User: Which surface of the target does this nanobody cover? The target is an acyl carrier protein from an unclassified Streptomyces.

Target sequence: MDPIFSTVVTCLHKVLAREVPIEPETSIISDLGLDSLQMIELLLTVEDALQVELDFENMDMDCLESVDAFCRFVSTKG

Starting nanobody: QVQLVESGGGLVQVGGSLRLSCVVSGSIFAVGIVGWYRQAPGKRREMVADIDMFGKKNYAGSVKGRFTISRDNAKKTSYLQMNNVKPEDTGVYYCRLLFRSVYWGQGTQVTVSS

Expert: It covers a largely hydrophobic helical face, including target Leu37, Met39, Ile40, Leu43 and Leu44, and a neighbouring loop carrying Phe56 and Glu57. Numbering runs sequentially along each chain, without an antibody scheme. All structures and binding outcomes here are computed, not measured. Each trial makes a replacement in the reference, meaning the best nanobody so far.

User: In CDR1, binder Ile33 rests against target Ser36, Leu37 and Ile40. Is Ile33→Leu neutral for binding?

Expert: Yes, it is predicted to be about neutral, so the reference stays. Leucine only grazes target Leu37 and Ile40, but its similar size and hydrophobicity may suffice.

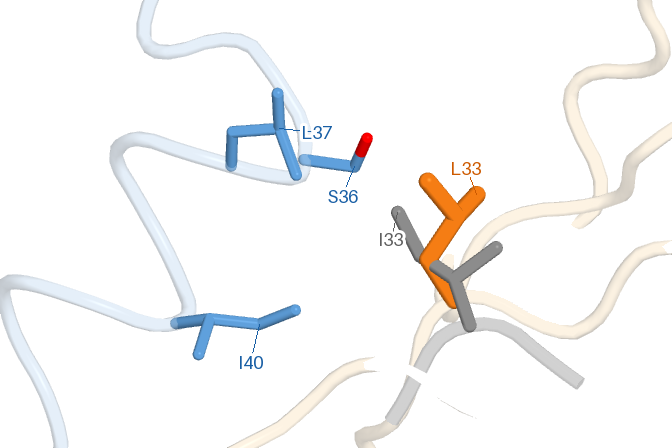
Binder Ile33→Leu beside target Ser36, Leu37 and Ile40, with the old side chain gray, the new one orange and target residues blue. Each close-up shows one of several predicted models, with close polar atoms joined by dashes; the text counts only contacts that most of the models share.

User: Binder Ala30, also in CDR1, just brushes target Phe56. Is Ala30→Arg a downgrade?

Expert: No, it is a predicted upgrade and becomes the reference. Arginine lies against target Phe56 and Met61, probably because its long side chain reaches surface that a methyl group cannot.

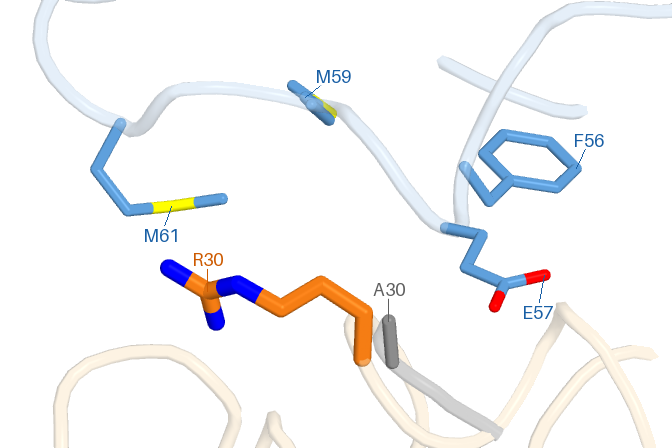
Binder Ala30→Arg with target Phe56, Glu57, Met59 and Met61.

User: In CDR2, binder Asp52 sits against target Ser36. Does Asp52→Glu improve binding?

Expert: No, predicted binding declines sharply. No reliable placement of the nanobody emerges, so its contacts are unknown. The charge is unchanged, which suggests that the extra length fits poorly.

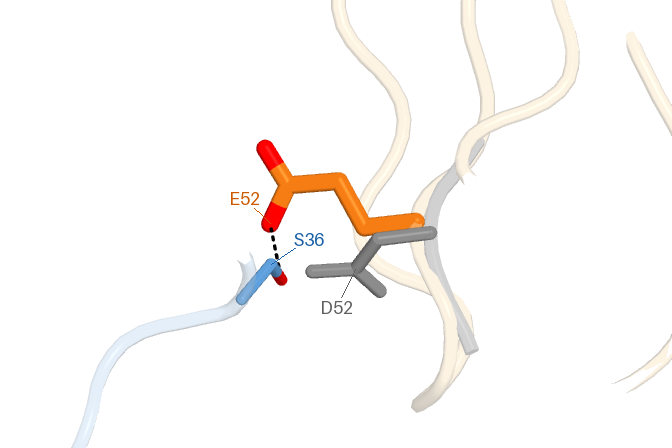
Binder Asp52→Glu with target Ser36.

User: In CDR3, binder Arg100 touches target Leu44 and forms a salt bridge with Glu47. Is Arg100→Ile neutral?

Expert: No, it is predicted to be detrimental. Isoleucine still meets target Leu44 but cannot pair with Glu47, the likely cost. Elsewhere, binder Ile28 settles against target Phe56, and binder Phe54 takes over from Ile33 against target Ser36.

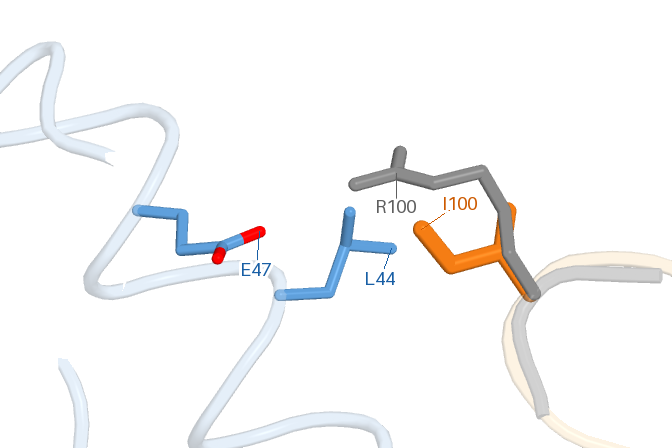
Binder Arg100→Ile with target Leu44 and Glu47.

User: Binder Ile28 in CDR1 hardly reaches target Phe56. Is Ile28→Thr a step down?

Expert: No, it is a large predicted step up, and the new reference. Threonine nestles against target Phe56 and Glu57, and the backbones of binder Phe29 and Arg30 now hydrogen-bond to that glutamate. Binder Arg30 leaves target Phe56, and framework Lys76 loses its salt bridge to target Glu57. A smaller, polar residue may let CDR1 settle around the carboxylate, outweighing those losses.

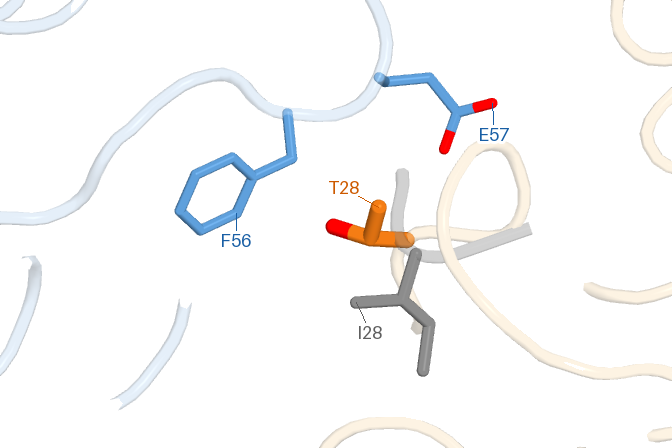
Binder Ile28→Thr with target Phe56 and Glu57.

User: Binder Leu98 in CDR3 leans on target Leu37. Does Leu98→Ala bind better?

Expert: No, modelled binding declines. Alanine loses target Leu37 and only skims Ile40, apparently too short to cover this hydrophobic spot.

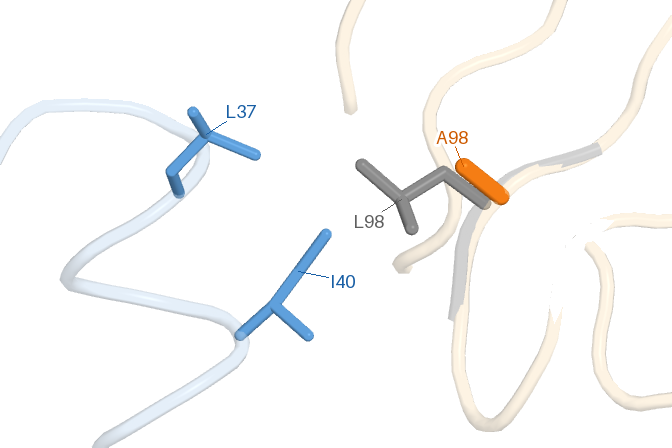
Binder Leu98→Ala with target Leu37 and Ile40.

User: Binder Thr28 contacts target Phe56 and Glu57. Does Thr28→His leave binding unchanged?

Expert: No, it is predicted to be very harmful. Histidine makes only glancing contact with target Phe56 and leaves Glu57. Its ring is probably too bulky to sit where threonine does.

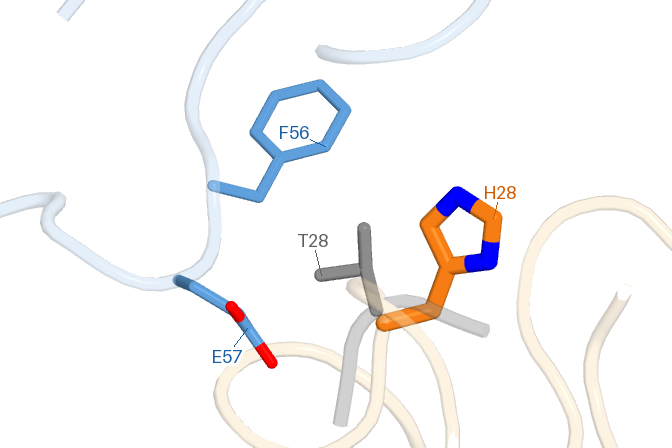
Binder Thr28→His with target Phe56 and Glu57.

User: Binder Arg30 lies against target Glu57 and Met61, its backbone hydrogen-bonded to the glutamate. Is Arg30→Val a downgrade?

Expert: Yes, a predicted downgrade. Valine keeps both interactions with target Glu57 but misses Met61, while binder Thr28 slips off the glutamate. Lost reach, lost positive charge or both could be responsible.

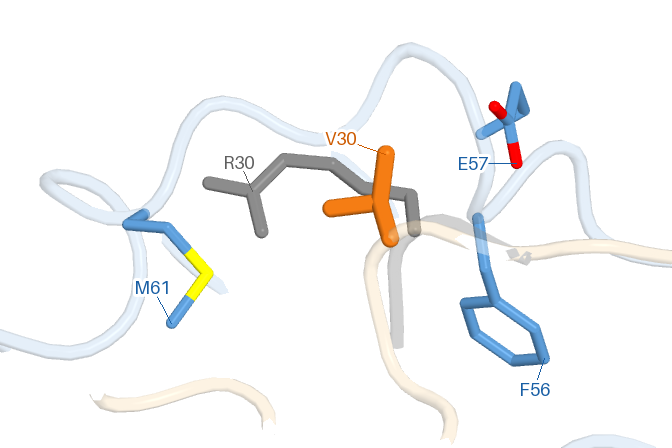
Binder Arg30→Val with target Phe56, Glu57 and Met61.

User: Does Arg30→Tyr, replacing the same link to target Glu57 and Met61, improve on the reference?

Expert: No, computed binding falls. Tyrosine lies against target Met59, Met61 and Leu64, and CDR1 rearranges. Target Glu57 gains a backbone hydrogen bond from binder Gly26 but loses its interactions with binder residues 28 to 30. Binder Val31 trades target Phe56 for Met39 and Ile40. The new contacts seem not to repay the old ones.

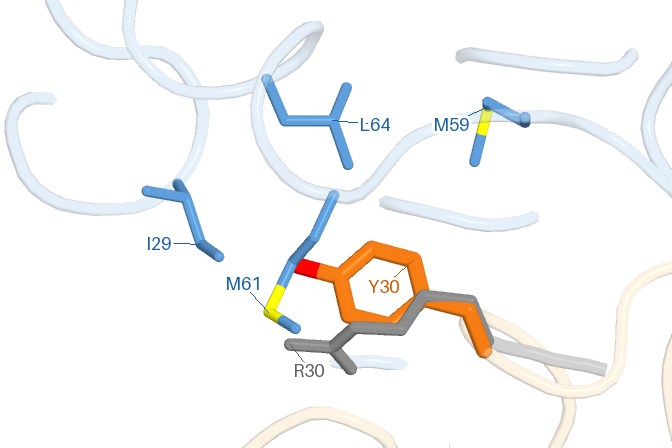
Binder Arg30→Tyr, with the old binder laid onto the new pose, beside target Ile29, Met59, Met61 and Leu64.

User: Is Thr28→Tyr neutral, where the binder's threonine meets target Phe56 and Glu57?

Expert: No, the prediction is far worse. Tyrosine finds no lasting contact, and binder Arg30 loses its backbone hydrogen bond to target Glu57. As with histidine, a ring appears too large here.

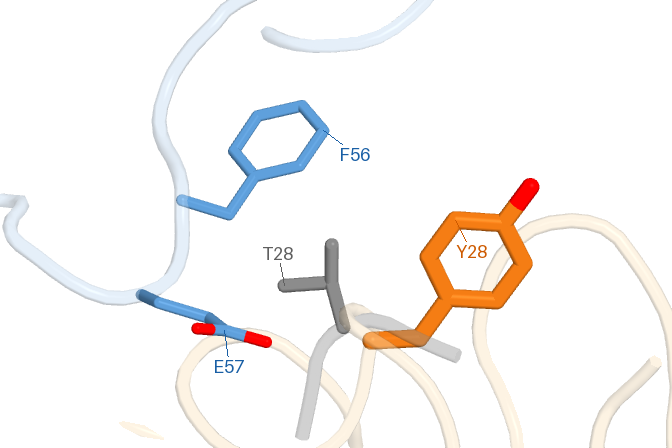
Binder Thr28→Tyr with target Phe56 and Glu57.

User: Binder Phe29 hydrogen-bonds to target Glu57 through its backbone. Is Phe29→Ser a step backward?

Expert: Yes, a large one in the prediction. Serine has no stable contact with the target. Binder Arg30 loses both target Met61 and its backbone bond to Glu57, though binder Lys76 regains its salt bridge. The phenyl ring may support the shape of CDR1, positioning the backbone for bonding.

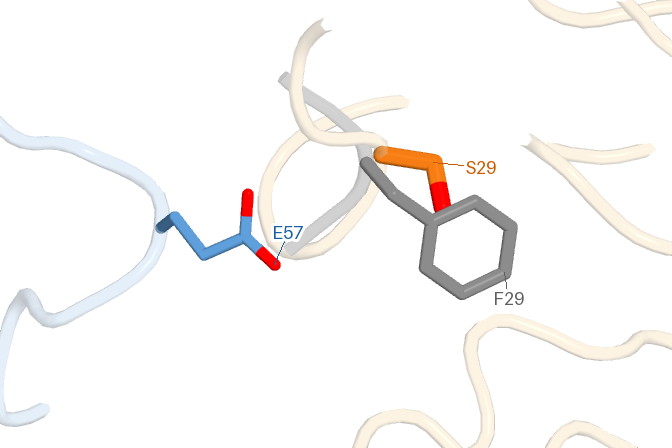
Binder Phe29→Ser with target Glu57.

User: In CDR2, binder Phe54 touches target Ile29, Met39 and Leu64. Does Phe54→Leu improve binding?

Expert: Yes, predicted binding improves, and this becomes the reference. Leucine keeps target Ile29 and Met39 and exchanges Leu64 for Met61, while binder Met53 gains target Ile40. A smaller hydrophobic side chain may let CDR2 sit more snugly.

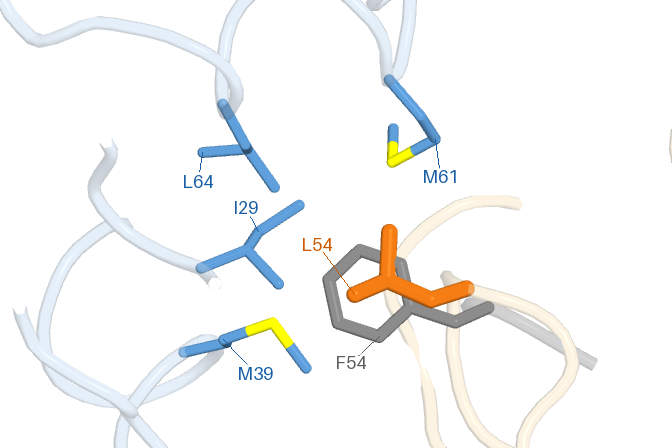
Binder Phe54→Leu with target Ile29, Met39, Met61 and Leu64.

User: In this reference, binder Arg30 still spans target Glu57 and Met61. Is Arg30→Leu a neutral replacement?

Expert: No, it is predicted to be strongly detrimental. Leucine keeps target Met61 but loses Glu57, backbone bond included. CDR2 also loosens: binder Met53 leaves target Ile40, and binder Leu54 leaves target Met39 and Met61. Hydrophobic contact alone apparently cannot replace arginine.

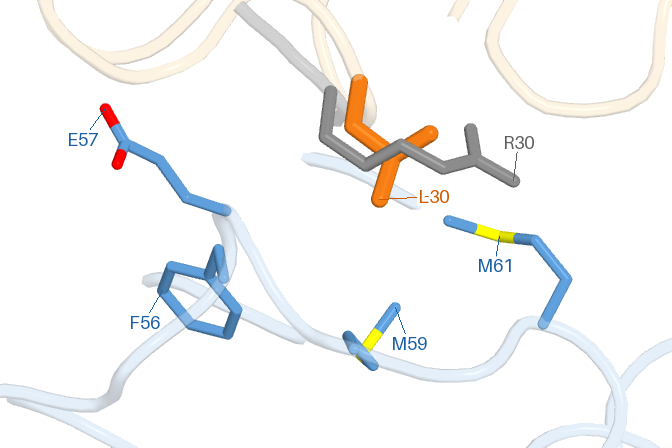
Binder Arg30→Leu with target Phe56, Glu57, Met59 and Met61.

User: Binder Phe99 in CDR3 covers target Ile40, Leu44 and Phe56. Should Phe99→Ile count as a downgrade?

Expert: Yes, binding is expected to weaken. Isoleucine merely brushes target Ile40 and Leu44 and misses Phe56. Binder Thr28 gains a hydrogen bond to target Glu57, but the ring's broad coverage seems to matter more.

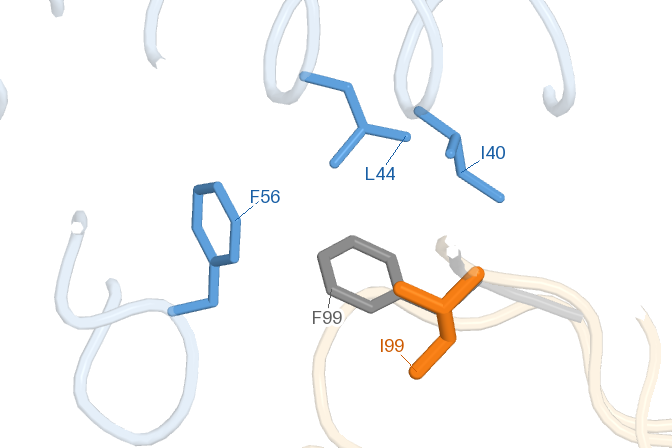
Binder Phe99→Ile with target Ile40, Leu44 and Phe56.

User: With the backbone of binder Phe29 bonded to target Glu57, does Phe29→Lys strengthen binding?

Expert: No, predicted binding drops steeply, and the complex is too uncertain to read contacts from. Despite the nearby negative charge, lysine may fail to support the loop as phenylalanine does.

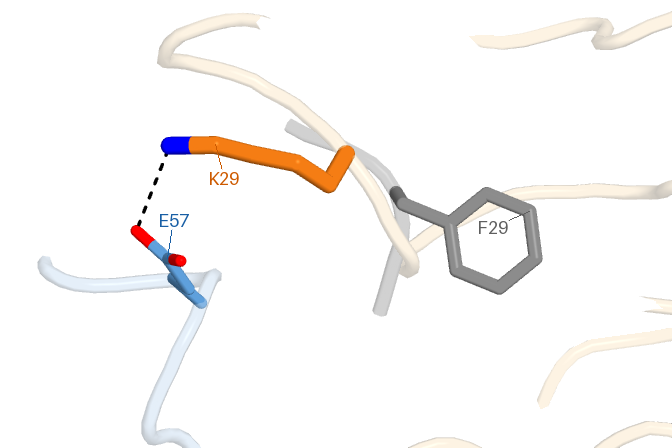
Binder Phe29→Lys with target Glu57.

User: Binder Ile33 still rests on target Ser36, Leu37 and Ile40. Is Ile33→Leu neutral in the present reference?

Expert: Yes, this trial again predicts little difference, and isoleucine stays. Leucine touches those residues lightly, while binder Leu98 gains target Ile40, perhaps offsetting the looser fit.

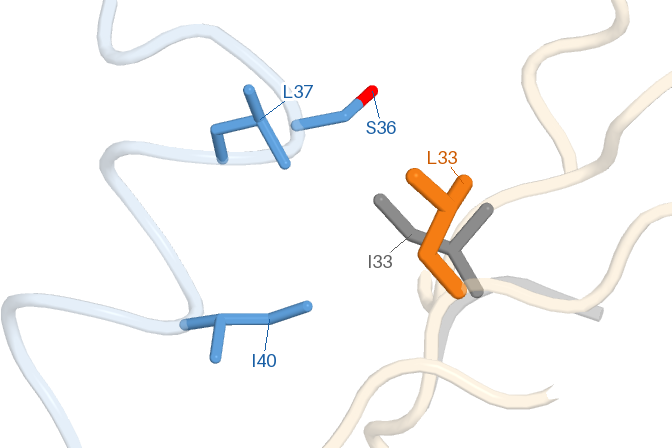
Binder Ile33→Leu with target Ser36, Leu37 and Ile40.

User: Binder Thr28 sits against target Phe56 and Glu57. Is the reversal Thr28→Ile a downgrade?

Expert: Yes, a computed downgrade. Isoleucine only grazes target Phe56, and binder Phe29 and Arg30 lose their backbone bonds to target Glu57. Binder Arg30 returns to target Phe56, and binder Lys76 to its salt bridge. This supports the idea that threonine lets those backbone bonds form.

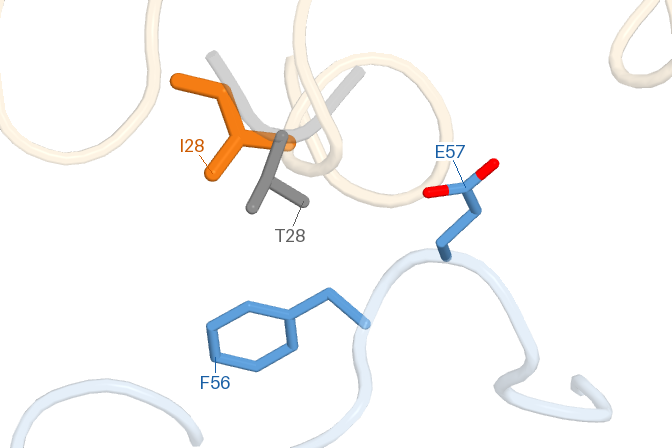
Binder Thr28→Ile with target Phe56 and Glu57.

User: Does Arg30→Glu improve binding, where the binder's arginine contacts target Glu57 and Met61?

Expert: No, modelled binding declines. The new glutamate touches target Glu57, bringing like charges together, and misses Met61. Binder residues 29 and 30 lose their backbone bonds, plausibly through repulsion, although binder Lys76 recovers its salt bridge.

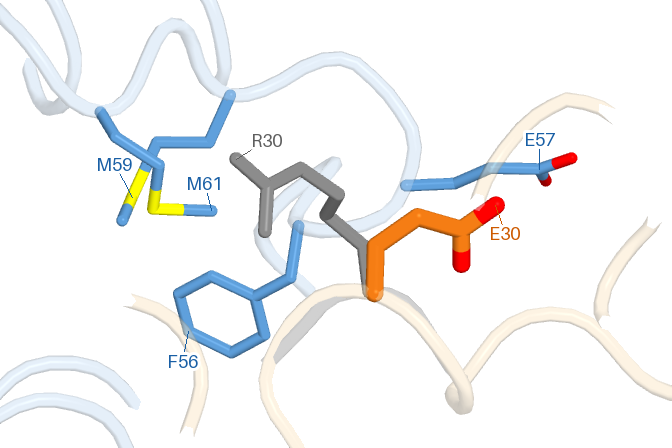
Binder Arg30→Glu with target Phe56, Glu57, Met59 and Met61.

User: Binder Phe29 offers its backbone to target Glu57. Is Phe29→His neutral?

Expert: No, it brings a large predicted loss. Histidine scarcely meets target Glu57. Binder Arg30 now bonds to that residue's backbone instead of through its own, and the salt bridge from binder Lys76 returns. A smaller, polar ring seems unable to hold the loop as phenylalanine does.

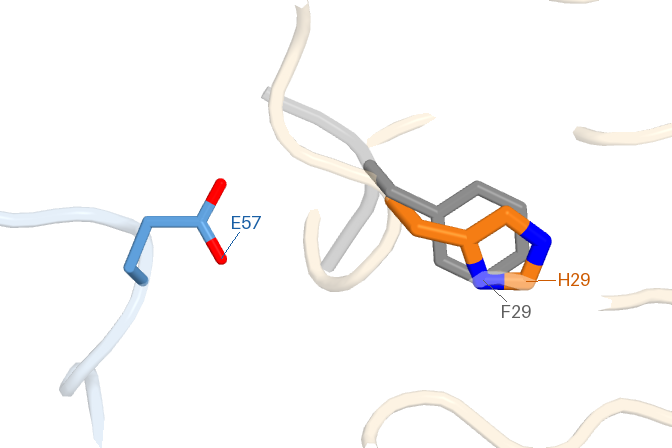
Binder Phe29→His with target Glu57.

User: Which design comes out best overall?

Expert: The one carrying Ile28→Thr, Ala30→Arg and Phe54→Leu. It is predicted to bind far better than the start, with a confidently modelled interface.

Final nanobody: QVQLVESGGGLVQVGGSLRLSCVVSGSTFRVGIVGWYRQAPGKRREMVADIDMLGKKNYAGSVKGRFTISRDNAKKTSYLQMNNVKPEDTGVYYCRLLFRSVYWGQGTQVTVSS

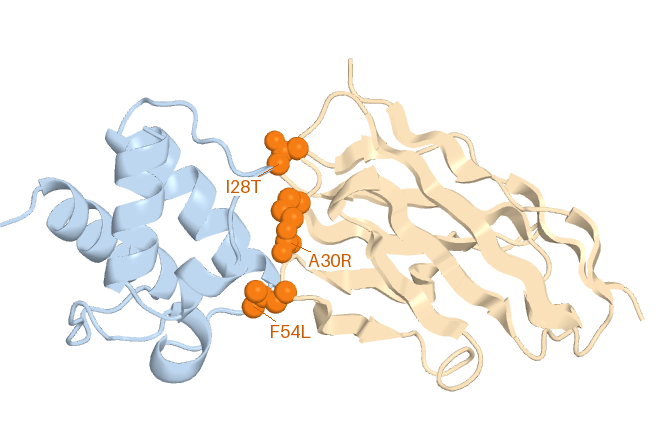
The whole final complex, with the target pale blue, the binder pale orange and side chains that differ from the start as orange spheres.

User: What does this target want from a binder?

Expert: The predictions favor a CDR1 that holds target Glu57 through the backbones of binder residues 29 and 30. That goes with small, polar threonine at 28, phenylalanine at 29, probably as structural support, and long, positive arginine at 30, which also reaches target Met61.

Over the helical face, they favor hydrophobic binder side chains of fitting size: leucine at 54 and 98, phenylalanine at 99, and isoleucine or leucine at 33. Binder Val31 and Met53 also sit there, though no trial tests them. Among polar contacts, they favor short binder Asp52 hydrogen-bonded to target Ser36, and binder Arg100 paired with target Glu47.

On the binder, the predictions argue against bulk at 28, polar replacements at 29, hydrophobic or acidic residues at 30, extra length at 52, smaller side chains at 98 or 99, and losing the charge at 100.